# Editing a minibinder against a HEPN domain protein

The target, a HEPN domain protein from Desulfurococcaceae: MSMEYVDLLRSRAKRYLESALNNLLSNRFDVAIVEAEIASQLALKALIAKIGFEPPRTHMVRQLFSFIIDNRLLPENMLNIIRNYVKKNREKLIILERARIVGQYGASDVDRDEAEIAVNTAREVLGVVEKLWEMVV

The starting binder, 89 residues long: GEAENIALLEEAGWHKYVIKYVISAINASKFETAKLKKEAAEGIGDPEKKAEKAGKLASILAQAIAAIENKESYDTIISLADQMQTVIN

Here is the predicted structure of the unmutated complex.
């Protein structure tokens, strides 16, 4: 995967998060949570590619984090950042990684509280990716 | 029923939006199983494949309900919900 394409995935992740925030503010909660999930998976796939590995085919946020941890793709200090974040935020990440299915196919409407959890968690995930991005040579 | 399954998951301390996800997967699976069985009986499309898909989905659905009733782990129940969504979609 070229560095130009890796940078494109990173910037797409940021644009999807911006769009998710705009849709949250406009009370389009189902659209907002779909975009939050897309932002998060693209950001993590971009990070894996920046490290030099093929991103796995999963779109599940916790599985993408586990790929980095279990295969020890980063130095231990960076892995600990991920481990601590995932441990503290397990339920929020479960909600986020299923938000595309919920927002597209869910039988019940998406309320503000659910949308805020998904979008804010996506913002946190992109924050973790950005911190690690600056640390990867 | 649905109310009993919700109550069990709430008693286990699950986050309301994780419960919502699991219950939605169960409800979608009940609907899709019934639809596939009806279409297979009516000869719509490929009845043999529809009956097979209905059987697979019904099996996973039964496992998910049993897992909730047996108070199995968070990961087990969510994995079964994910499997139901995969078969549907």
């Amino acid at each position: 995967m070229s560095m130009e394409y890796v940078d494109l995935l990173r910037s797409r992740a940021k644009r999807y998060l911006e769009s998710a925030l705009n849709n949250l503010l406009s009370n389009r909660f189902d659209v907002a949570i779909v975009e939050a999930e897309i932002a998060s998976q693209l950001a993590l796939k971009a990070l894996i590619a920046k490290i030099g590995f093929e991103p796995p085919r999963t779109h599940m946020v916790r599985q993408l984090f586990s790929f980095i941890i279990d295969n020890r793709l980063l130095p231990e200090n960076m892995l600990n950042i991920i481990r601590n974040y995932v441990k503290k935020n397990r339920e929020k990440l479960i909600i986020l990684e299923r938000a595309r299915i919920v927002g597209q196919y869910g039988a019940s409407d998406v309320d503000r509280d659910e949308a805020e959890i998904a979008v804010n968690t996506a913002r946190e995930v992109l924050g973790v990716v950005e911190k690690l991005w600056e640390m990867v040579v | 029923g649905e109310a009993e399954n919700i109550a069990l998951l709430e008693e286990a301390g699950w986050h309301k939006y994780v419960i919502k996800y699991v219950i939605s997967a169960i409800n979608a699976s009940k609907f899709e199983t019934a639809k596939l069985k009806k279409e297979a009986a009516e000869g719509i499309g490929d009845p043999e494949k529809k009956a097979e898909k209905a059987g697979k989905l019904a099996s996973i659905l039964a496992q998910a309900i049993a897992a909730i009733e047996n108070k199995e782990s968070y990961d087990t129940i969510i994995s079964l919900a994910d499997q139901m969504q995969t078969v549907i979609n």

The target site is mostly helical, with hydrophobic Ile94, Ile95, Ile101 and Tyr105 set among charged residues such as Arg90, Glu91, Arg98, Asp111 and Glu114. The binder meets it mainly through helices 2 and 4.

All structures and binding outcomes here are computed, not measured. Each trial edits the incumbent, the best design so far.

## Trial 1: V18M

Q: Is the V18M variant predicted to be better, worse or tied?

A: Worse. On binder helix 2, Val18 rests against target Ile94 and Ile95. Methionine keeps both and reaches target Glu91, but the binder shifts, losing a backbone hydrogen bond to Glu91 and a salt bridge to target Asp113. New contacts elsewhere apparently do not compensate. Valine stays.

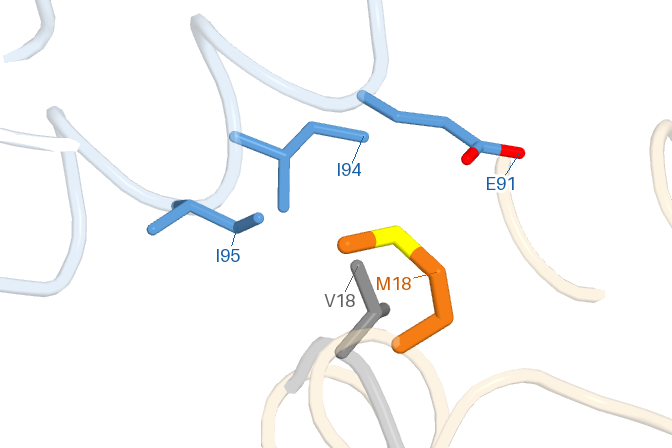
V18M beside target Glu91, Ile94 and Ile95, with the old side chain gray, the new one orange and target residues blue. Each close-up shows one of several predicted models, with close polar atoms joined by dashes; only those that persist from model to model count as bonds in the text.

## Trial 2: D82F and N89V

Q: Is the variant with D82F and N89V expected to out-bind the incumbent?

A: No, it falls far short. Asp82, on binder helix 4, forms a salt bridge with target Arg98, while the binder's terminal Asn89 touches target Tyr105. With both made hydrophobic, no reliable binding arrangement emerges. Losing the charge pair may matter, but neither edit is isolated. Both are dropped.

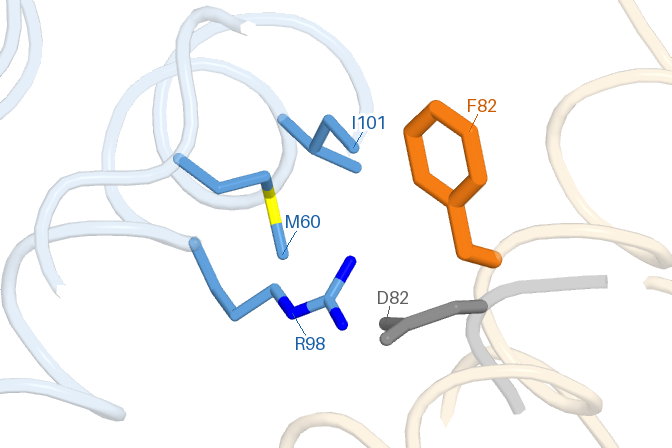
D82F with target Met60, Arg98 and Ile101.

## Trial 3: K16H and Q85E

Q: Tighter or looser modelled binding after K16H and Q85E?

A: Much looser. Binder Lys16, on helix 2, pairs with target Asp113, and binder Gln85, on helix 4, lies against target Ile101. Histidine is shorter and mostly neutral, and glutamate brings charge beside a hydrocarbon. Either could hurt, but the variant's placement is too uncertain to tell. Neither is kept.

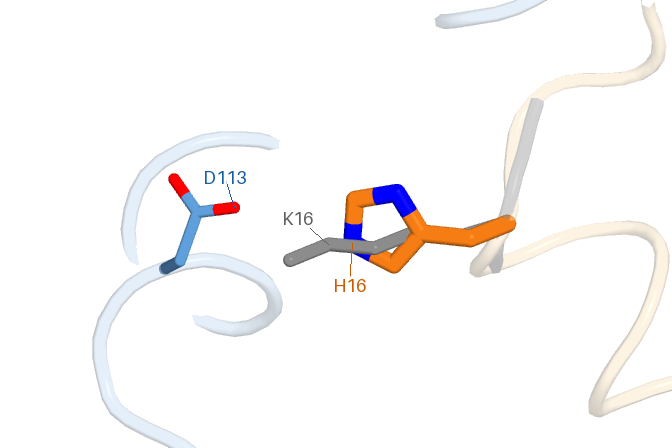
K16H near target Asp113, with the variant overlaid on the earlier design's pose.

## Trial 4: H15Y and D82W

Q: Are H15Y and D82W predicted to strengthen or weaken binding?

A: To weaken it greatly. His15, in a binder loop, touches target Glu91 and Ile95 and makes a backbone hydrogen bond to Glu91. Both edits add bulk, and tryptophan cannot replace binder Asp82's salt bridge to target Arg98. Without a dependable model of the new contacts, the cause stays open. The incumbent stands.

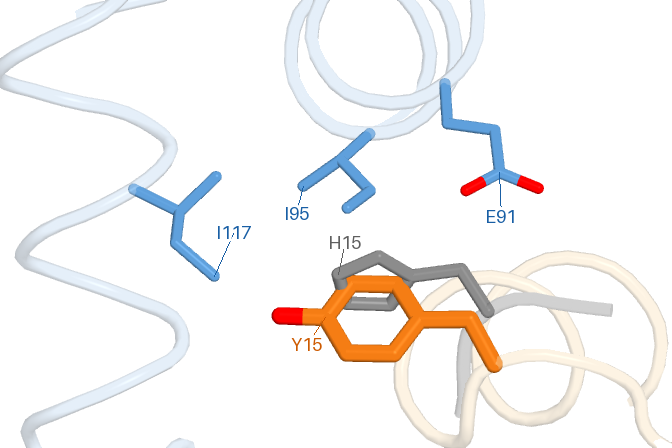
H15Y with target Glu91, Ile95 and Ile117.

## Trial 5: Y17G

Q: Does Y17G make the binder less effective in the prediction?

A: No, far more effective. On binder helix 2, Tyr17 lies across target Ile95, Asp111, Asp113, Glu114 and Ile117, hydrogen bonding to both aspartates. Glycine only grazes Ile95. The binder shifts: its Lys16 trades target Asp113 for Asp111, and its Val18 reaches target Glu91. Despite its many contacts, the ring may hold the binder in a poorer position. Y17G is carried forward.

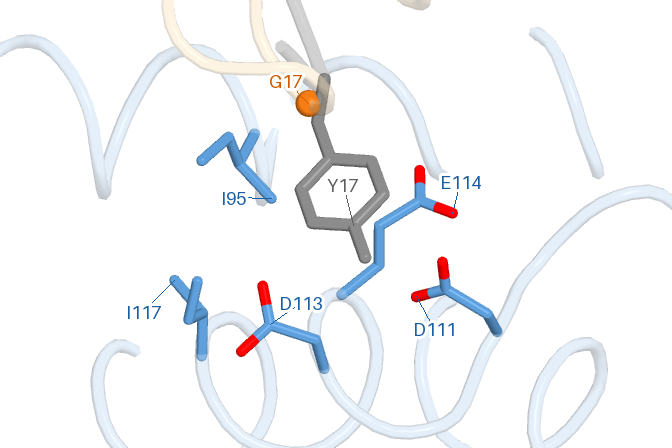
Y17G with target Ile95, Asp111, Asp113, Glu114 and Ile117.

## Trial 6: S24D

Q: Better, worse or tie: which prediction fits S24D?

A: Worse, by a wide margin. Ser24, on binder helix 2, hydrogen bonds to target Arg98 and touches target Ile101. Aspartate keeps that touch and forms a salt bridge with Arg98, but binder Lys20 and Tyr74 lose polar links to target Asp111 and Glu91, respectively. Stripping water from a carboxylate may also cost more than the bridge repays. Serine stays.

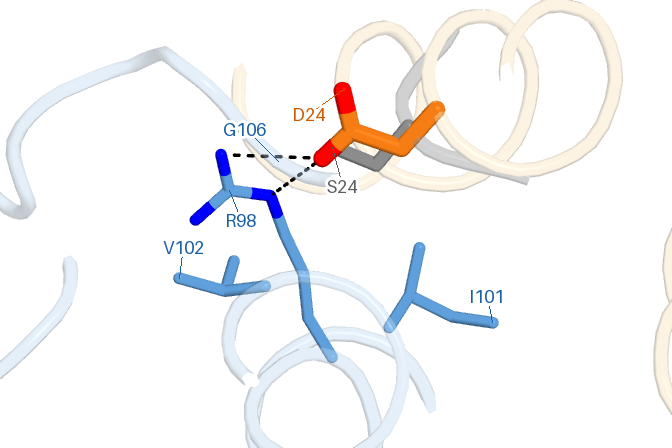
S24D with target Arg98, Ile101, Val102 and Gly106.

## Trial 7: G17Y and F31Y

Q: Can the variant with G17Y and F31Y beat the incumbent's predicted binding?

A: No, it falls well short. Binder Tyr17 regains its spread from target Ile95 to Ile117, and the pose shifts again. Farther along helix 2, binder Phe31 touches target Tyr105, whereas tyrosine finds no lasting partner. Trial 5 points to Tyr17 as the likely cause, though F31Y may contribute. Both are discarded.

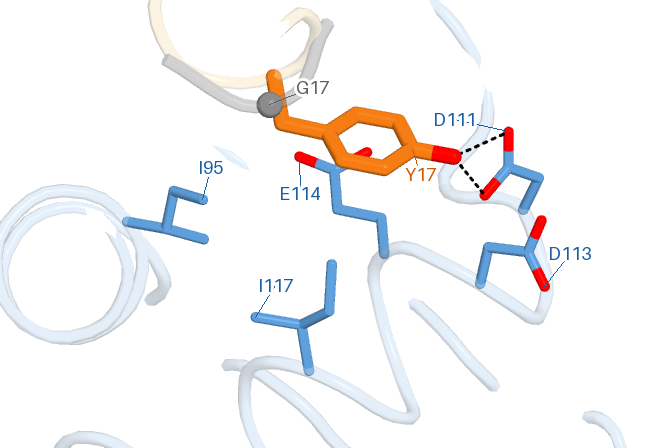
G17Y with target Ile95, Asp111, Asp113, Glu114 and Ile117.

## Trial 8: V18K and E32I

Q: Is computed binding tighter or looser after V18K and E32I?

A: Far looser. Binder Val18 sits against target Glu91 and Ile94, while lysine holds no steady contact. On the same helix, binder Glu32 hydrogen bonds to target Tyr105, which isoleucine merely brushes. The binder also moves. Either the lost packing or the lost bond could be responsible, and neither edit is kept.

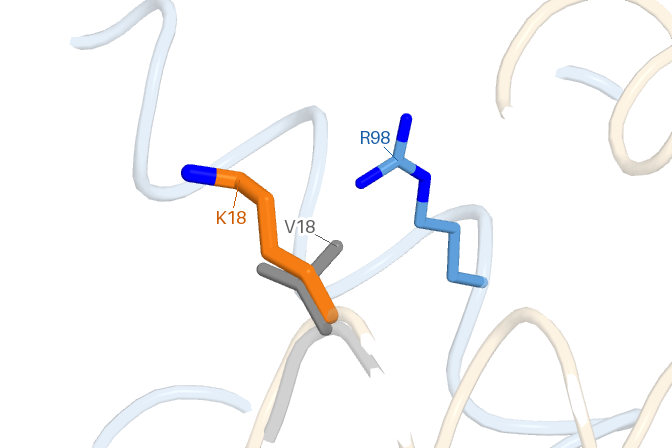
V18K near target Arg98, with the old binder overlaid on the new pose.

## Trial 9: H15N and Q85M

Q: Should we expect H15N and Q85M to strengthen or weaken binding?

A: They are predicted to strengthen it. Binder His15 leans on target Ile95, while asparagine only skims Ile95 and Glu91. Binder Met85 keeps glutamine's contacts with target Met60 and Ile101 and adds Arg100. Among other changes, binder Tyr21 gains a hydrogen bond to target Arg62. Flexible, nonpolar methionine plausibly suits its patch, but the credit cannot be divided. Both edits join Y17G in the incumbent.

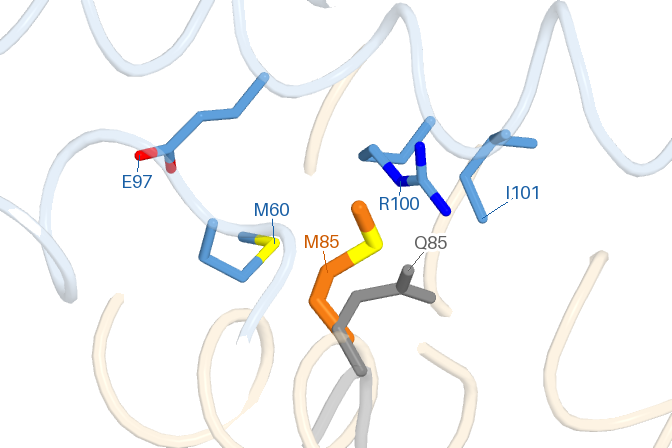
Q85M with target Met60, Glu97, Arg100 and Ile101.

## Trial 10: K20I

Q: Is K20I predicted to render the binder less effective?

A: Yes, much less effective. On binder helix 2, Lys20 forms a salt bridge with target Glu114 and a hydrogen bond to the backbone of target Asp109, although it sits near the target's positive Arg98. Isoleucine retains only packing against Arg98. The polar links seem to outweigh any repulsion, so lysine stays.

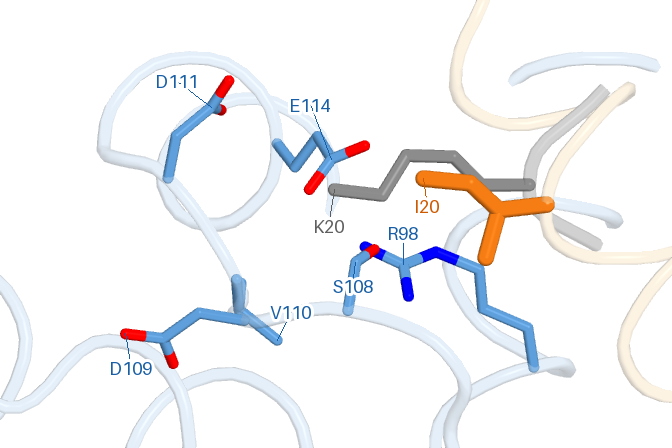
K20I with target Arg98, Asp109, Asp111 and Glu114.

## Trial 11: F31Y and N89T

Q: Does the prediction tag F31Y with N89T as better, worse or tie?

A: Tie. Either aromatic ring at binder position 31 rests against target Tyr105. At the binder's end, threonine keeps Asn89's packing against target Arg100 but not its hydrogen bond, while binder Ile88 gains a backbone hydrogen bond to target Gln104. These small changes may cancel. The incumbent is unchanged.

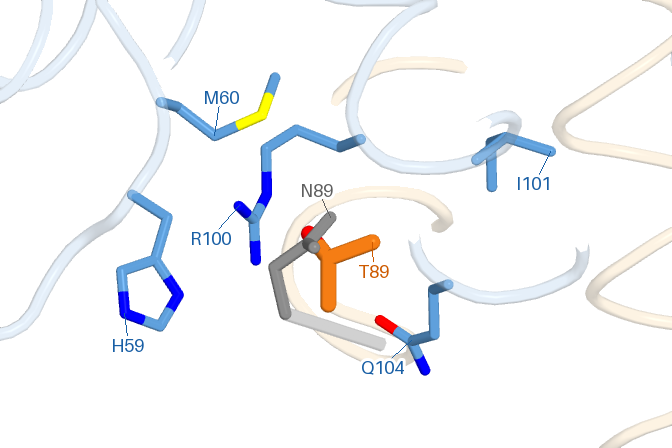
N89T with target His59, Met60, Arg100, Ile101 and Gln104.

## Trial 12: K20F and Y21L

Q: Is the variant with K20F and Y21L predicted to out-bind the incumbent?

A: No, it trails far behind. Binder Tyr21, on helix 2, lies against target Ile94, Glu97 and Arg98 and hydrogen bonds to target Arg62. Leucine lacks its ring and hydroxyl, and phenylalanine lacks binder Lys20's charge. The variant cannot be placed reliably. Trial 10 suggests that losing lysine alone could suffice. Both edits are dropped.

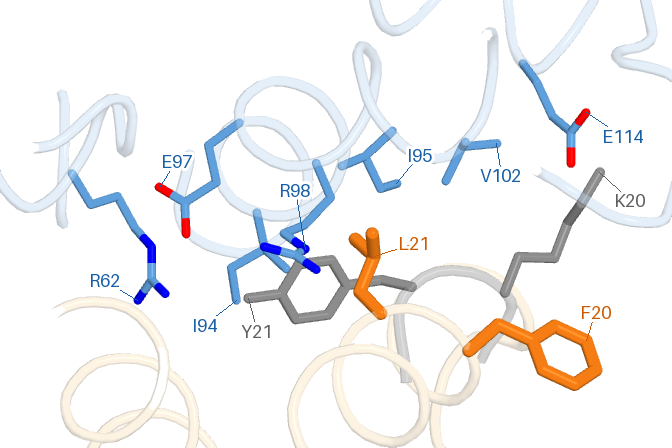
Y21L and K20F with target Arg62, Ile94, Glu97, Arg98 and Glu114.

## Trial 13: Y21W and D82A

Q: Tighter or looser predicted binding after Y21W and D82A?

A: Much looser. In the incumbent, binder Tyr21 and Asp82 both hold target Arg62, by a hydrogen bond and a salt bridge. Tryptophan is bulkier and has no hydroxyl, and alanine has no charge. Both links may be lost, though no trustworthy complex emerges to show it. Neither edit is kept.

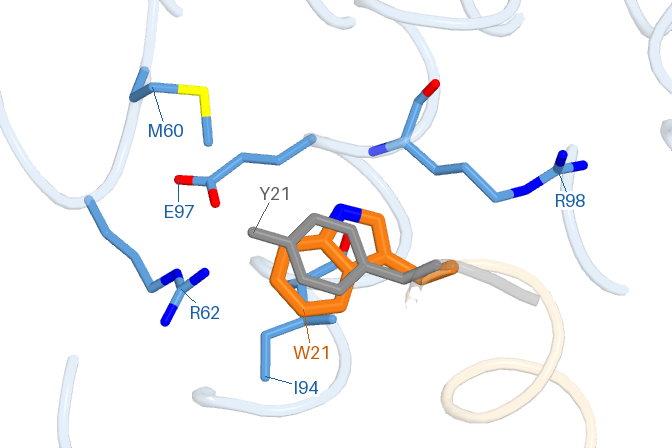
Y21W near target Arg62, Ile94, Glu97 and Arg98, with the variant overlaid on the earlier design's pose.

## Trial 14: E32D and I78F

Q: Do E32D and I78F strengthen or weaken modelled binding?

A: They weaken it sharply. Binder Glu32 hydrogen bonds to target Tyr105, and binder Ile78, on helix 4, meets target Ile94. Aspartate may be too short, or phenylalanine too large, but the variant's position is too doubtful to check either idea. The incumbent holds.

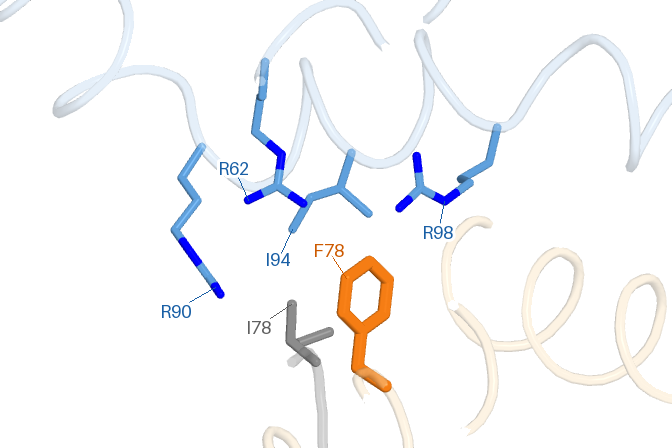
I78F with target Arg62, Arg90, Ile94 and Arg98.

## Trial 15: K20R and S24W

Q: Are K20R and S24W expected to leave the binder less effective?

A: Yes, far less effective. Arginine keeps binder Lys20's charge but changes the geometry offered to target Asp109 and Glu114. Tryptophan may crowd the spot where binder Ser24 fits against target Arg98 and Ile101. No convincing binding arrangement is found, and the edits cannot be separated. Both are discarded.

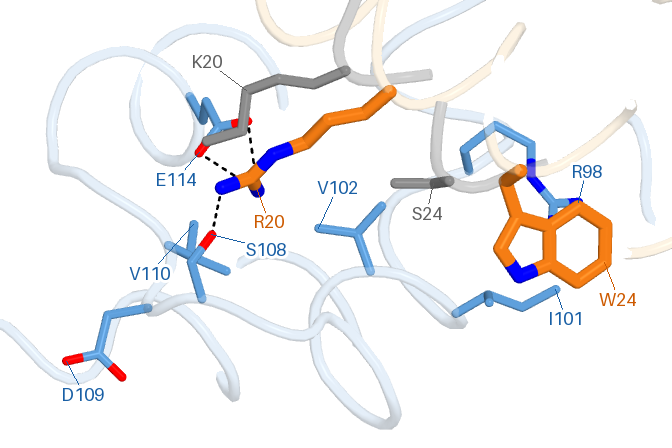
K20R and S24W with target Arg98, Ile101, Asp109 and Glu114.

## Trial 16: A28L

Q: Is A28L computed to be better, worse or tied?

A: Worse. Ala28, on binder helix 2, touches target Ile101 and Tyr105, and so does leucine. Elsewhere, binder Tyr21 loses its links to target Arg62 and Glu97, and binder Met85 loses target Arg100. The extra bulk may wedge the surfaces apart. Alanine stays.

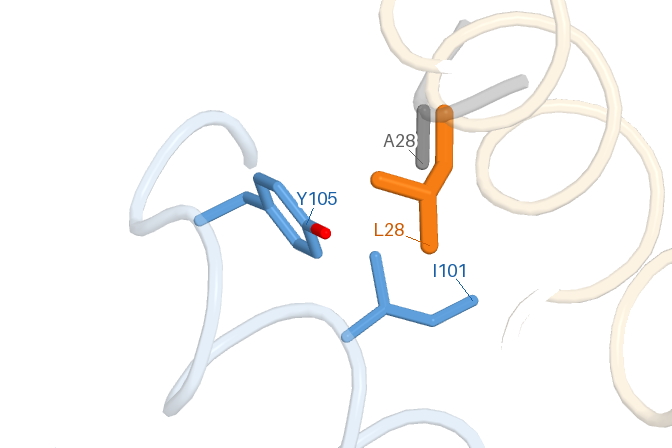
A28L with target Ile101 and Tyr105.

## Trial 17: Y21N and F31L

Q: In the prediction, can the variant with Y21N and F31L out-bind the incumbent?

A: No, it falls far short. Binder Tyr21 spans target Arg62, Ile94, Glu97 and Arg98, and binder Phe31 meets target Tyr105. Smaller, nonaromatic replacements probably cover less surface, but their contacts cannot be assigned with confidence. Neither edit is kept.

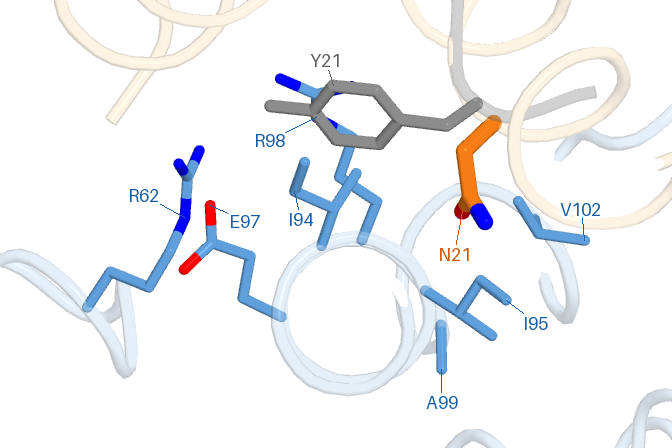
Y21N with target Arg62, Ile94, Glu97 and Arg98.

## The design with H15N, Y17G and Q85M

The best design overall carries these three edits. Its interface is confidently modelled, and it is predicted to bind far better than the start.

Its sequence: GEAENIALLEEAGWNKGVIKYVISAINASKFETAKLKKEAAEGIGDPEKKAEKAGKLASILAQAIAAIENKESYDTIISLADQMMTVIN

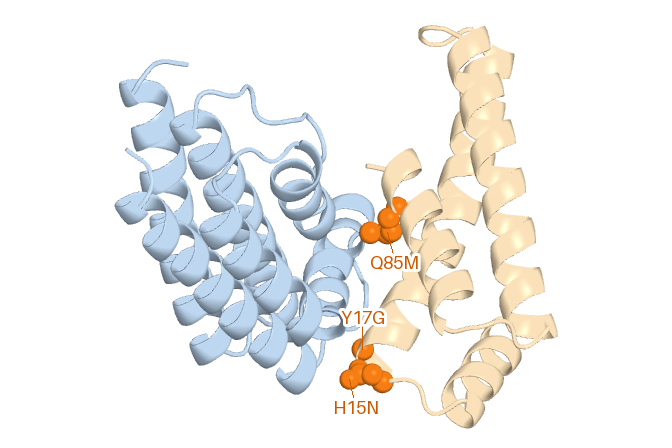
The whole final complex, with the target pale blue, the binder pale orange and side chains that differ from the start as orange spheres.

## What this target wants from a binder

The clearest lessons come from single edits on binder helix 2. The predictions favor glycine over tyrosine at position 17, compact Val18 against target Ile94, and Lys20 reaching target Glu114 and the Asp109 backbone. They also favor small, neutral side chains at binder positions 24 and 28, facing target Arg98, Ile101 and Tyr105.

Paired edits give less certain guidance. On the binder, they favor Tyr21 and acidic Asp82 around target Arg62, aliphatic Ile78 against target Ile94, and Glu32 with an aromatic residue at 31 beside target Tyr105. Nonpolar binder Met85, introduced together with Asn15, appears to suit target Met60 and Ile101.

The predictions argue against adding bulk at binder positions 17, 18 and 28, placing an acid at 24, or swapping the charges at 20 and 82 for hydrophobic groups. They favor the fit of both helices as a whole over extra contacts from any one side chain.